# Design review: a nanobody against a MoaD/ThiS family protein

The target was a MoaD/ThiS family protein from Desulfuromonadales. Its site combined a strand, a lysine-bearing loop and the end of a helix.

Target sequence: MRVNVRCFGTLEKFQKGTKPWEMPLGATVNEITQIMGVKPDEVKIAFVNHREVPLNTLLHEGDEVGLSPKTGGM

Starting nanobody: QVQLQESGGGVVGPGGSLRLACAFSGRSFSDDNVAWFRQTPGEERDFVAAITWDDGSTSYGDFVEGRFTITRDNAKNTVNLQMNFLKPEDTADYYCAALGEEGEDTFKVYWGQGTQVTVSS

A model of the two together, with the target as the first chain:
Amino acid sequence: MRVNVRCFGTLEKFQKGTKPWEMPLGATVNEITQIMGVKPDEVKIAFVNHREVPLNTLLHEGDEVGLSPKTGGM
Amino acid sequence: QVQLQESGGGVVGPGGSLRLACAFSGRSFSDDNVAWFRQTPGEERDFVAAITWDDGSTSYGDFVEGRFTITRDNAKNTVNLQMNFLKPEDTADYYCAALGEEGEDTFKVYWGQGTQVTVSS
Repeated sequence: MRVNVRCFGTLEKFQKGTKPWEMPLGATVNEITQIMGVKPDEVKIAFVNHREVPLNTLLHEGDEVGLSPKTGGM
Repeated sequence: QVQLQESGGGVVGPGGSLRLACAFSGRSFSDDNVAWFRQTPGEERDFVAAITWDDGSTSYGDFVEGRFTITRDNAKNTVNLQMNFLKPEDTADYYCAALGEEGEDTFKVYWGQGTQVTVSS
């Protein structure tokens, strides 16, 4: 399963590039943040396909994942 | 070809220490972030610690409370988790994961097999 990950605001320092991530089926948004080394309190808003979602949201093929620190004005 | 392998798990008493190691074979770490997770039966996986490749920044789960230290040894191509002042609630399977490049067009998450840590009195 491949998903696209984009980091905004102060989370941009965790962005390694724009290539998609290959993840196992059943992976969640939260697993992305943890593997990136983002602290739990730094991600305030997560998006999948331009909709705000909980961090435990399941990912699907081709999903566009956005991660934002709410306090950064994103 | 590319494999992560955890080691260093075992049984210790409360207040004891263990050092876990995560070894990456088949390739050098390059832009790879590494994270440790733990899981107990019937529970969701908990985040323990992560270290970033670029500046070596570290992060820890709240339950760590300064007791664990994640470090990277580039010469040995390993990532270590030093665990001090262990409590019974630290009992779990500990997994390492690495985010790395696969080919020219994707990032891939590599997972280890897990190593059991048991803290019992």

All structures and outcomes here were computed, and none was measured. Numbering runs sequentially along each chain, without an antibody scheme.

Initially, the binder's third recognition loop, CDR3, lay along target residues 19 to 23. Framework residues Phe37 and Phe47 rested on the target helix, while binder Arg45 formed a salt bridge with target Glu31. Below, target residues are labelled as such, and all others are the binder's.

## Aspartate 32 to serine, phenylalanine 107 to leucine

Asp32 grazed target Lys16. Phe107 lay against target Lys16, Gly17, Lys19 and Trp21, pairing its backbone with target Pro20 and Glu22. With these swaps, predicted binding ended up about as before, so the starting design stayed. Leu107 kept the backbone hydrogen bonds and target Trp21, suggesting the ring was dispensable.

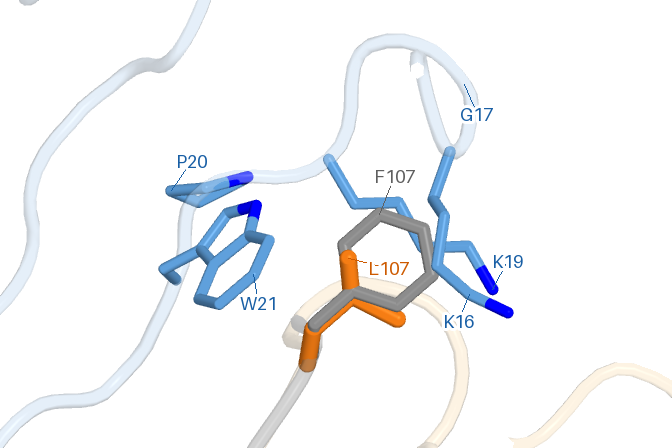
Phenylalanine 107 to leucine near target Lys16 and Trp21, with the old side chain gray, the new orange and target residues blue. Dashes in these pictures mark polar contacts in a single prediction; the text goes by what most predictions agree on, which may be fewer bonds.

## Aspartate 31 to tyrosine, asparagine 33 to leucine, serine 59 to histidine

Asp31's backbone hydrogen-bonded to target Lys16, Asn33 bonded to target Met36's backbone, and Ser59 brushed target Gly37 and Lys39. The swaps were a predicted setback for binding. No reliable pose emerged, though leucine's inability to replace asparagine's hydrogen bond may have contributed.

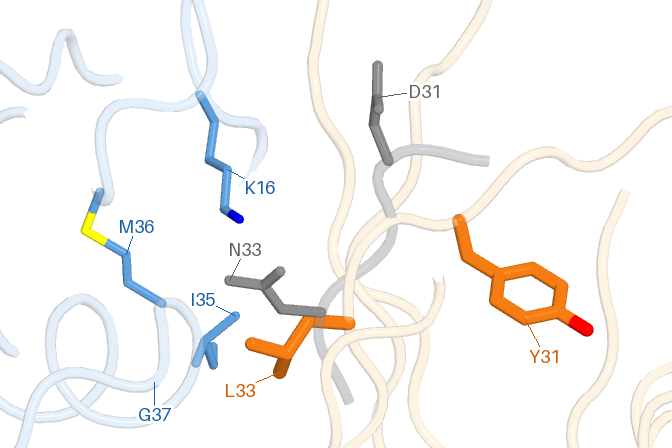
Asparagine 33 to leucine and aspartate 31 to tyrosine, with target Lys16 and Met36.

## Glutamate 104 to proline, threonine 106 to leucine

In CDR3, Glu104 skimmed target Lys19 and Thr106 leaned on target Arg2. Predicted affinity increased, and both swaps were kept. Leu106 reached target Pro20 and Glu22 as well, plausibly covering their nonpolar carbons, while proline may have stiffened the loop.

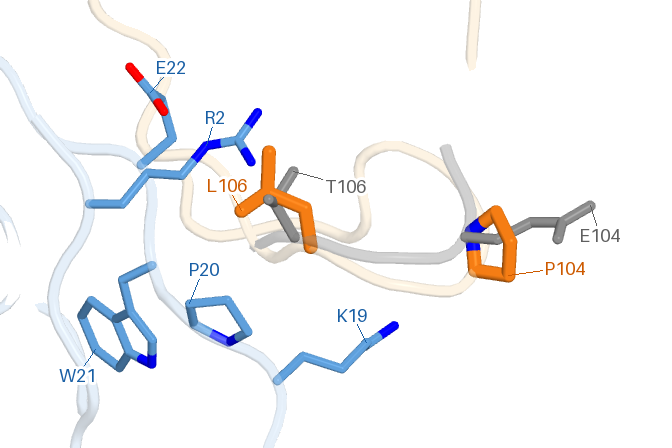
Threonine 106 to leucine and glutamate 104 to proline, with target Arg2, Pro20 and Glu22.

## Leucine 99 to tryptophan, leucine 106 to phenylalanine

Leu99 touched target Trp21 and Ile35, and Leu106 covered target Arg2, Pro20 and Glu22. The best design so far remained the better predicted binder. Trp99 added target Lys16 and Met36, and Phe106 kept leucine's partners, but Ala35 lost target Ile35 and Lys108 lost target Glu22. The rings may have displaced their neighbours.

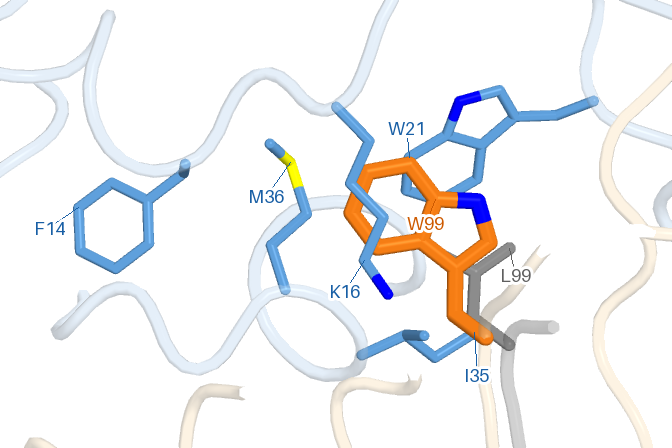
Leucine 99 to tryptophan, with target Lys16, Trp21, Ile35 and Met36.

## Glycine 56 to aspartate, glycine 103 to serine, aspartate 105 to tyrosine

Gly56 in CDR2 had no lasting contact, while Gly103 and Asp105 only brushed the target loop around Lys19. The swaps made the binder more potent in the prediction and were carried forward. Ser103's backbone hydrogen-bonded to target Lys19, and Val109 gained target Trp21. A better-seated CDR3 seemed likely, since Asp56 and Tyr105 added no contacts.

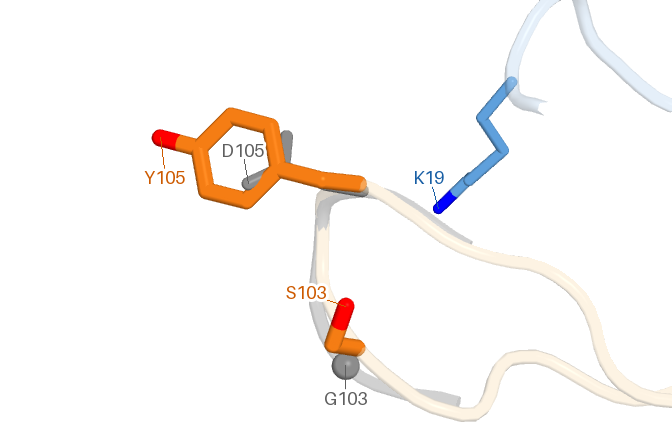
Aspartate 105 to tyrosine and glycine 103 to serine, with target Lys19.

## Alanine 35 to lysine, leucine 106 to histidine

Ala35 in CDR1 sat against target Ile35, and Leu106 against target Arg2, Pro20 and Glu22. Modelled binding ended up far worse. Lys35 hydrogen-bonded to target Ile35's backbone and His106 to target Arg2 and Glu22, yet Asn33 and Phe37 lost target Ile35. Burying a long, charged side chain probably cost more than the new bonds repaid.

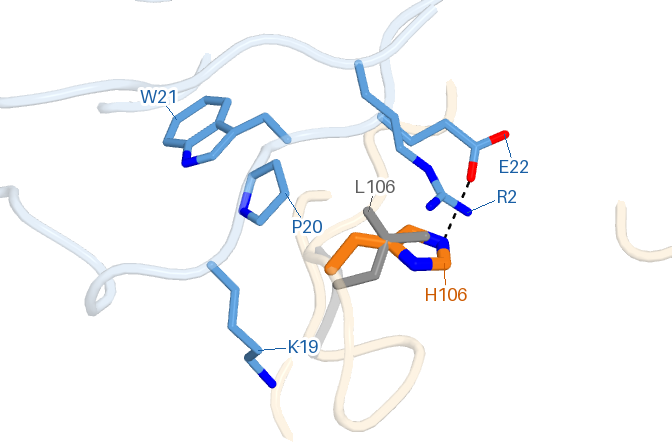
Leucine 106 to histidine, with target Arg2, Pro20 and Glu22.

## Tryptophan 53 to glycine, phenylalanine 107 to glycine

Both rings touched target Lys16, and Phe107 also held target Trp21 and the backbone pairing. Removing them was a setback for predicted binding. The pose shifted, Gly53 made no stable contact and the pairing disappeared. Position 107 may need a side chain to hold its backbone in register.

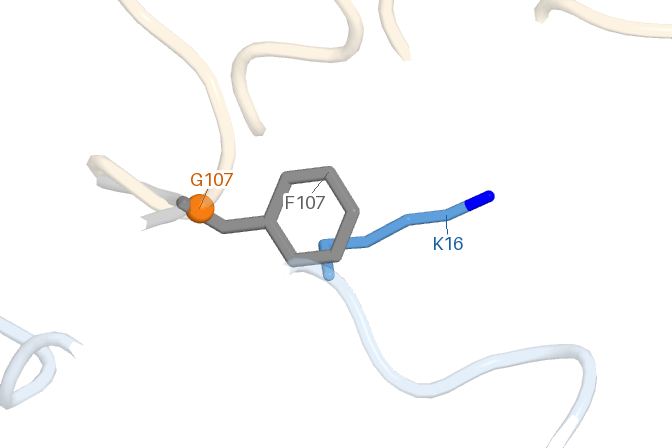
Phenylalanine 107 to glycine near target Lys16, with the old binder laid onto the new pose.

## Aspartate 32 to alanine, alanine 50 to glycine, leucine 99 to isoleucine, leucine 106 to tyrosine

Asp32 and Ala50 made only glancing contacts, Leu99 met target Trp21, and Leu106 covered the patch around target Pro20. Computed affinity decreased sharply. Tyr106 kept that patch and Ile99 gained target Ile35, which Asn33 and Ala35 lost. Branching at 99 or bulk at 106 could have disturbed the fit.

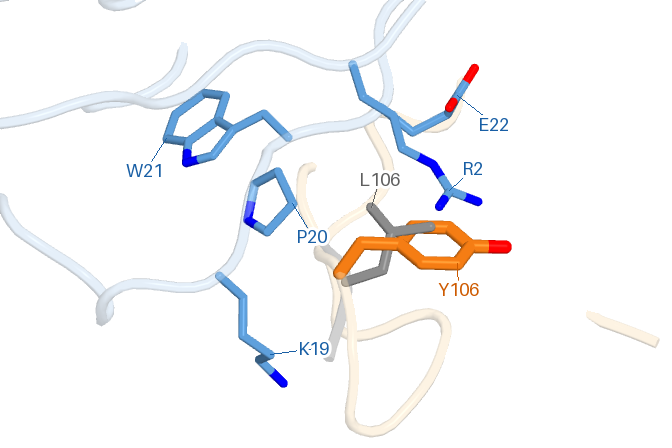
Leucine 106 to tyrosine, with target Arg2, Pro20 and Glu22.

## Aspartate 32 to isoleucine, alanine 50 to isoleucine, tryptophan 53 to phenylalanine, phenylalanine 107 to tryptophan

Asp32, Trp53 and Phe107 bordered target Lys16, while Ala50 grazed target Gln34 and Gly37. The best design so far was still expected to bind better. Trp107 hydrogen-bonded to target Lys16's backbone, but Asp31 lost its bond to that lysine. Ile50 and Leu99 replaced Asn33 and Ala35 in packing against target Ile35, suggesting crowding at the helix.

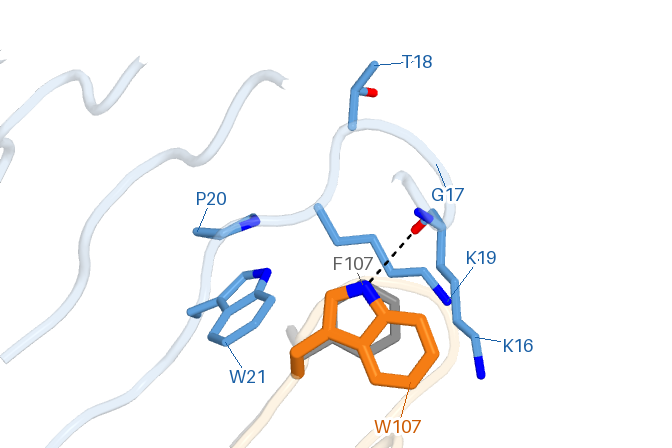
Phenylalanine 107 to tryptophan, with target Lys16, Lys19 and Trp21.

## Glycine 100 to isoleucine, glutamate 101 to aspartate

Gly100 had no regular partner, and Glu101 formed a salt bridge with target Lys19. The pair raised predicted potency and was kept. Asp101 retained the bridge and Ile100 found no partner, so contacts did not explain the gain. A shorter acid and one less glycine may have reduced flexibility.

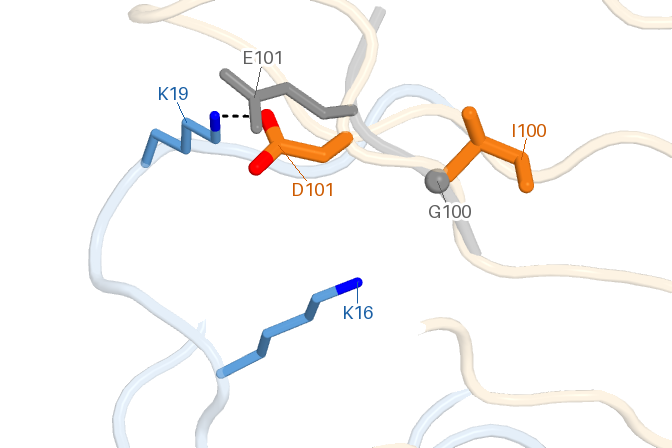
Glutamate 101 to aspartate and glycine 100 to isoleucine, with target Lys16 and Lys19.

## Leucine 99 to isoleucine, leucine 106 to valine, phenylalanine 107 to leucine

Leu99 and Phe107 shared target Trp21, while Leu106 spanned target Arg2, Pro20 and Glu22. This variant ended up binding far worse in the model. Leu107 kept the backbone pairing, but Val106 lost target Pro20. Ile99 added target Ile35, and Asn33 stopped packing against target Met36. Valine was perhaps too short, and isoleucine poorly shaped for position 99.

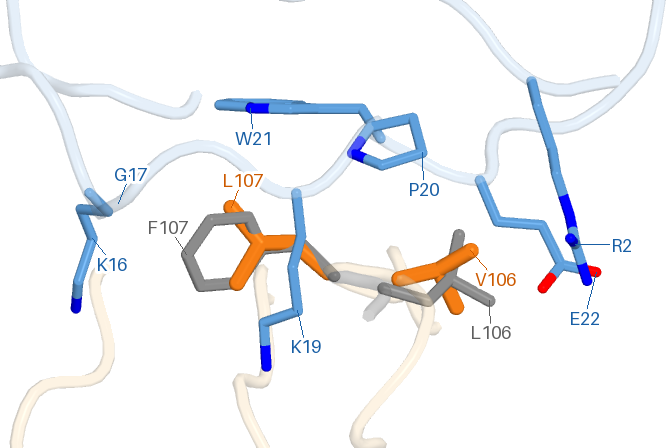
Phenylalanine 107 to leucine and leucine 106 to valine, with target Arg2, Pro20 and Trp21.

## Aspartate 32 to glutamate, aspartate 101 to isoleucine

Asp32 by now formed a salt bridge with target Lys16, as Asp101 did with target Lys19. The swaps set predicted binding back. Both bridges vanished, along with Ser103's hydrogen bond and Trp53's packing. Isoleucine offered no countercharge, and the longer glutamate apparently missed its partner.

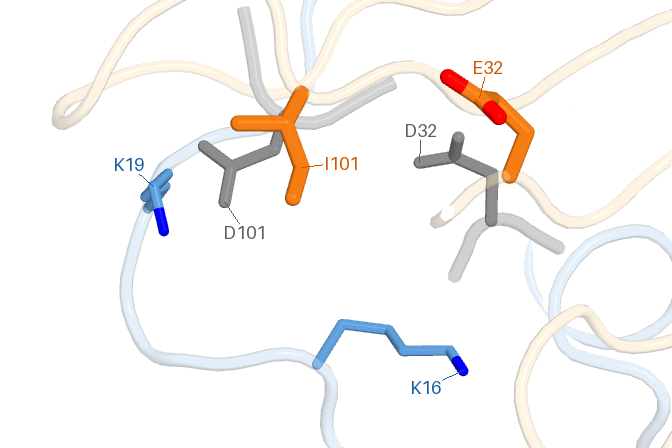
Aspartate 101 to isoleucine and aspartate 32 to glutamate, with target Lys16 and Lys19.

## Tyrosine 105 to phenylalanine, leucine 106 to isoleucine

Tyr105 skimmed target Lys19 and Pro20, beside Leu106 on target Arg2, Pro20 and Glu22. Predicted affinity was roughly maintained, and neither swap was adopted. Contacts were unchanged, suggesting that the hydroxyl mattered little and that either aliphatic isomer suited 106.

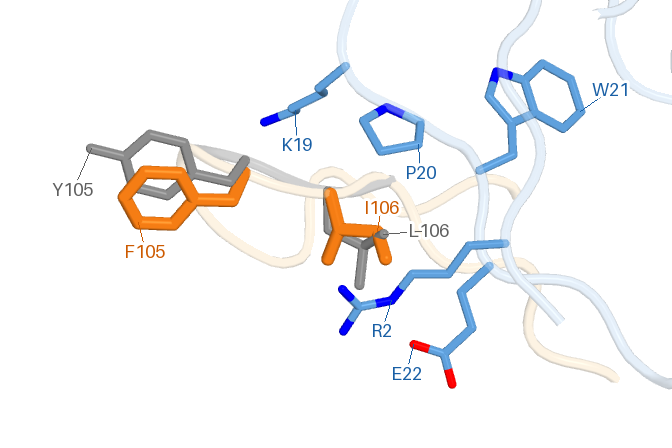
Leucine 106 to isoleucine and tyrosine 105 to phenylalanine, with target Arg2, Pro20 and Glu22.

## Phenylalanine 29 to serine, tryptophan 53 to glycine, serine 59 to threonine, phenylalanine 107 to leucine

Phe29 lacked a consistent contact, Trp53 and Phe107 flanked target Lys16, and Ser59 brushed target Gly37 and Lys39. The variant was predicted to outperform the best design so far and replaced it.

Thr59 settled against target Gly37 and Lys39, and Leu107 preserved the backbone pairing. Target Lys16 lost Asp31, Asp32 and Trp53 as partners but gained Asn33 and Leu99. That rearrangement or threonine's extra methyl may have helped, though no swap was isolated.

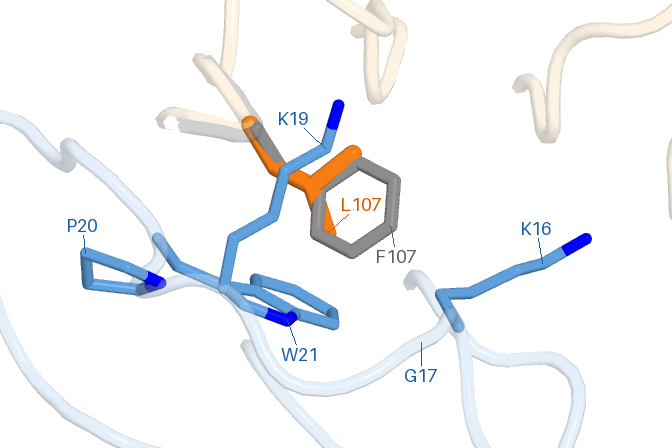
Phenylalanine 107 to leucine, with target Lys16, Lys19 and Trp21.

## Threonine 52 to glutamate, aspartate 101 to valine

Thr52 in CDR2 grazed target Met36 and Gly37, and Asp101 paired with target Lys19. The swaps left the binder far less potent in the prediction. Glu52 gained target Phe14 and a salt bridge to target Lys16, while the bridge and Ser103's bond to target Lys19 were lost. Engaging one lysine apparently could not compensate for releasing the other.

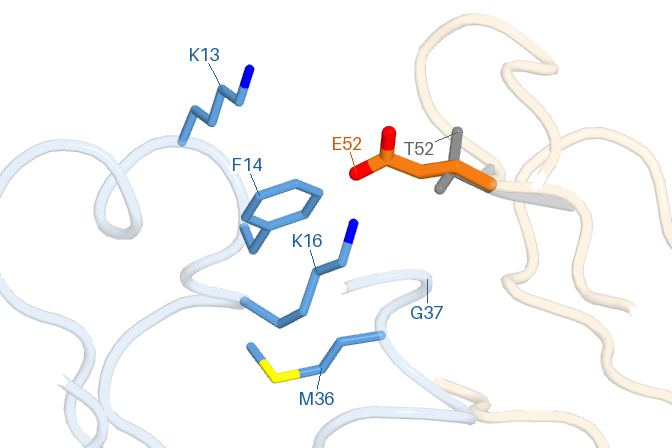
Threonine 52 to glutamate, with target Phe14, Lys16 and Met36.

## Leucine 99 to glycine, aspartate 101 to arginine, serine 103 to glycine, tyrosine 105 to asparagine

Leu99 lay on target Lys16 and Trp21. Asp101 and Ser103 held target Lys19, which Tyr105 skimmed. Predicted binding ended up far worse, and the variant could not be placed reliably. Charge repulsion, lost packing and a looser loop were all plausible causes.

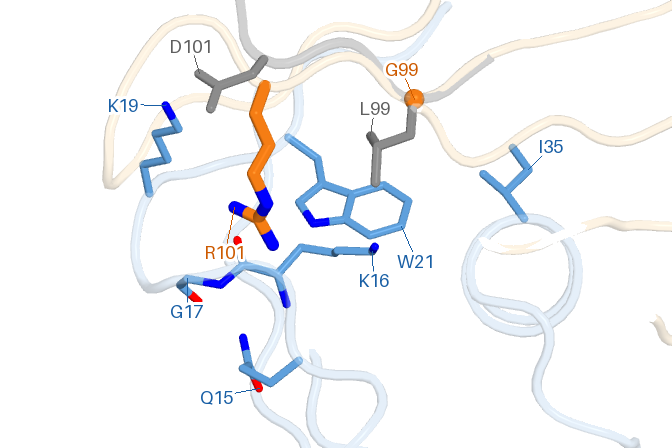
Leucine 99 to glycine and aspartate 101 to arginine, laid onto the earlier pose, with target Lys16, Lys19 and Trp21.

## Alanine 35 to asparagine, leucine 106 to phenylalanine

Ala35 touched target Ile35, and Leu106 the patch around target Pro20. The pair was a large setback for computed binding. Asn35 hydrogen-bonded to target Gln34's backbone and Phe106 kept the patch, but Phe37, Leu107 and Lys108 lost packing against target Ile35, Lys19 and Glu22, respectively. Extra bulk again seemed to unseat neighbours.

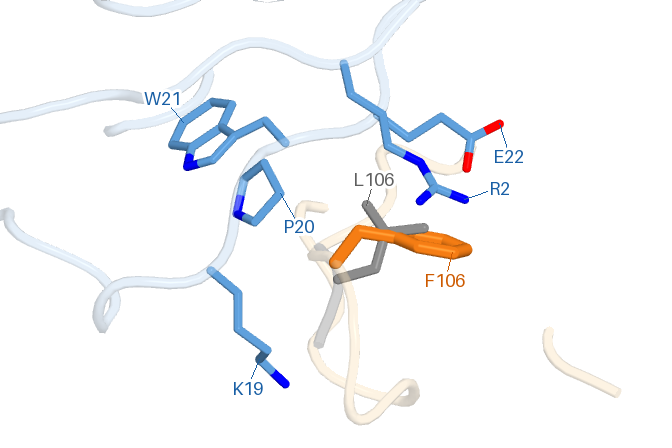
Leucine 106 to phenylalanine, with target Arg2, Pro20 and Glu22.

## Aspartate 54 to asparagine, aspartate 101 to tryptophan, tyrosine 105 to phenylalanine

Asp54 and Asp101 formed salt bridges with target Lys16 and Lys19, respectively, while Tyr105 was peripheral. Predicted affinity decreased steeply. Trp101 lay against target Gly17 and Lys19, but both bridges and Ser103's bond were gone. Packing was probably a poor substitute for complementary charge.

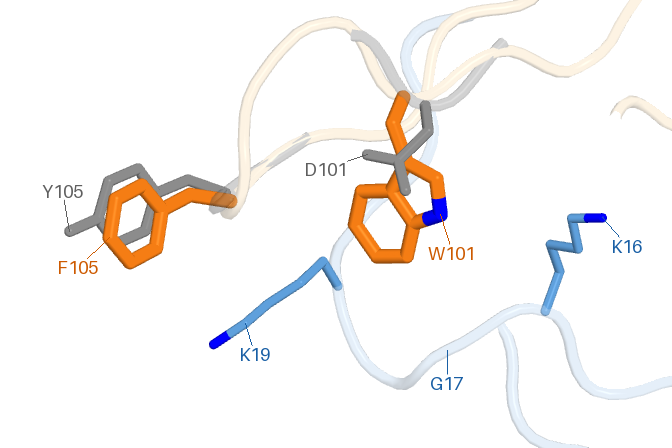
Aspartate 101 to tryptophan and tyrosine 105 to phenylalanine, with target Gly17 and Lys19.

## Asparagine 33 to glutamate, alanine 35 to leucine, serine 103 to tryptophan, leucine 106 to tryptophan

Asn33 and Ala35 held the helix at target Ile35, Ser103 bonded to target Lys19, and Leu106 covered target Pro20. The best design so far remained much the better predicted binder. No dependable pose was available to explain this, though enlarging all these side chains could have overfilled the interface.

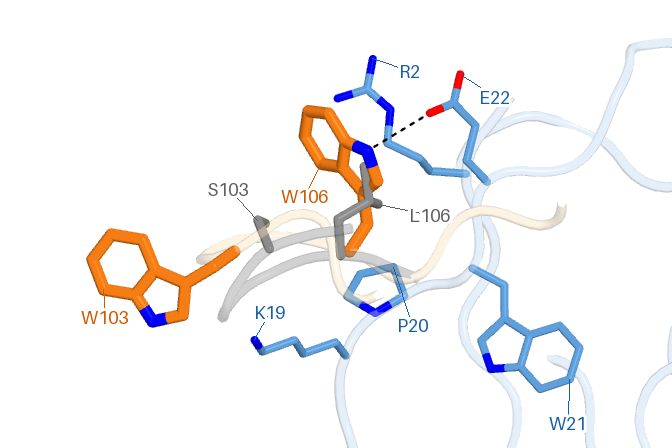
Leucine 106 to tryptophan and serine 103 to tryptophan, with target Arg2, Lys19 and Pro20.

## The swaps carried forward

The best design overall carried Ser29, Gly53, Asp56, Thr59, Ile100, Asp101, Ser103, Pro104, Tyr105, Leu106 and Leu107. It was predicted to bind far better than the start, with a confidently modelled interface.

Final sequence: QVQLQESGGGVVGPGGSLRLACAFSGRSSSDDNVAWFRQTPGEERDFVAAITGDDDSTTYGDFVEGRFTITRDNAKNTVNLQMNFLKPEDTADYYCAALIDESPYLLKVYWGQGTQVTVSS

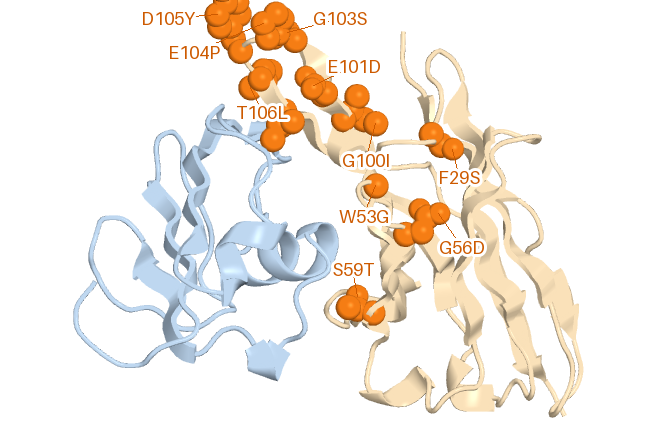
The final complex, with the target pale blue, the binder pale orange and side chains changed from the start as orange spheres.

## What this target wants

Because swaps always came in groups, these preferences are inferences. The predictions favored a CDR3 whose backbone paired with target Pro20 and Glu22, supported by leucine at 99, leucine or isoleucine at 106, and leucine or phenylalanine at 107. They also favored an acid at 101 for target Lys19, reinforced by Ser103's backbone, while Asn33 and Asp54 met target Lys16.

At the target helix, they favored a hydrogen-bonding asparagine at 33 and a small alanine at 35, beside the unchanged Phe37, Arg45 and Phe47.

The predictions argued against removing the acid at 101, enlarging 35, replacing Leu99, putting rings or valine at 106, and using glycine or tryptophan at 107. New contacts often accompanied weaker predicted binding when existing ones around target Ile35 or Lys19 were lost.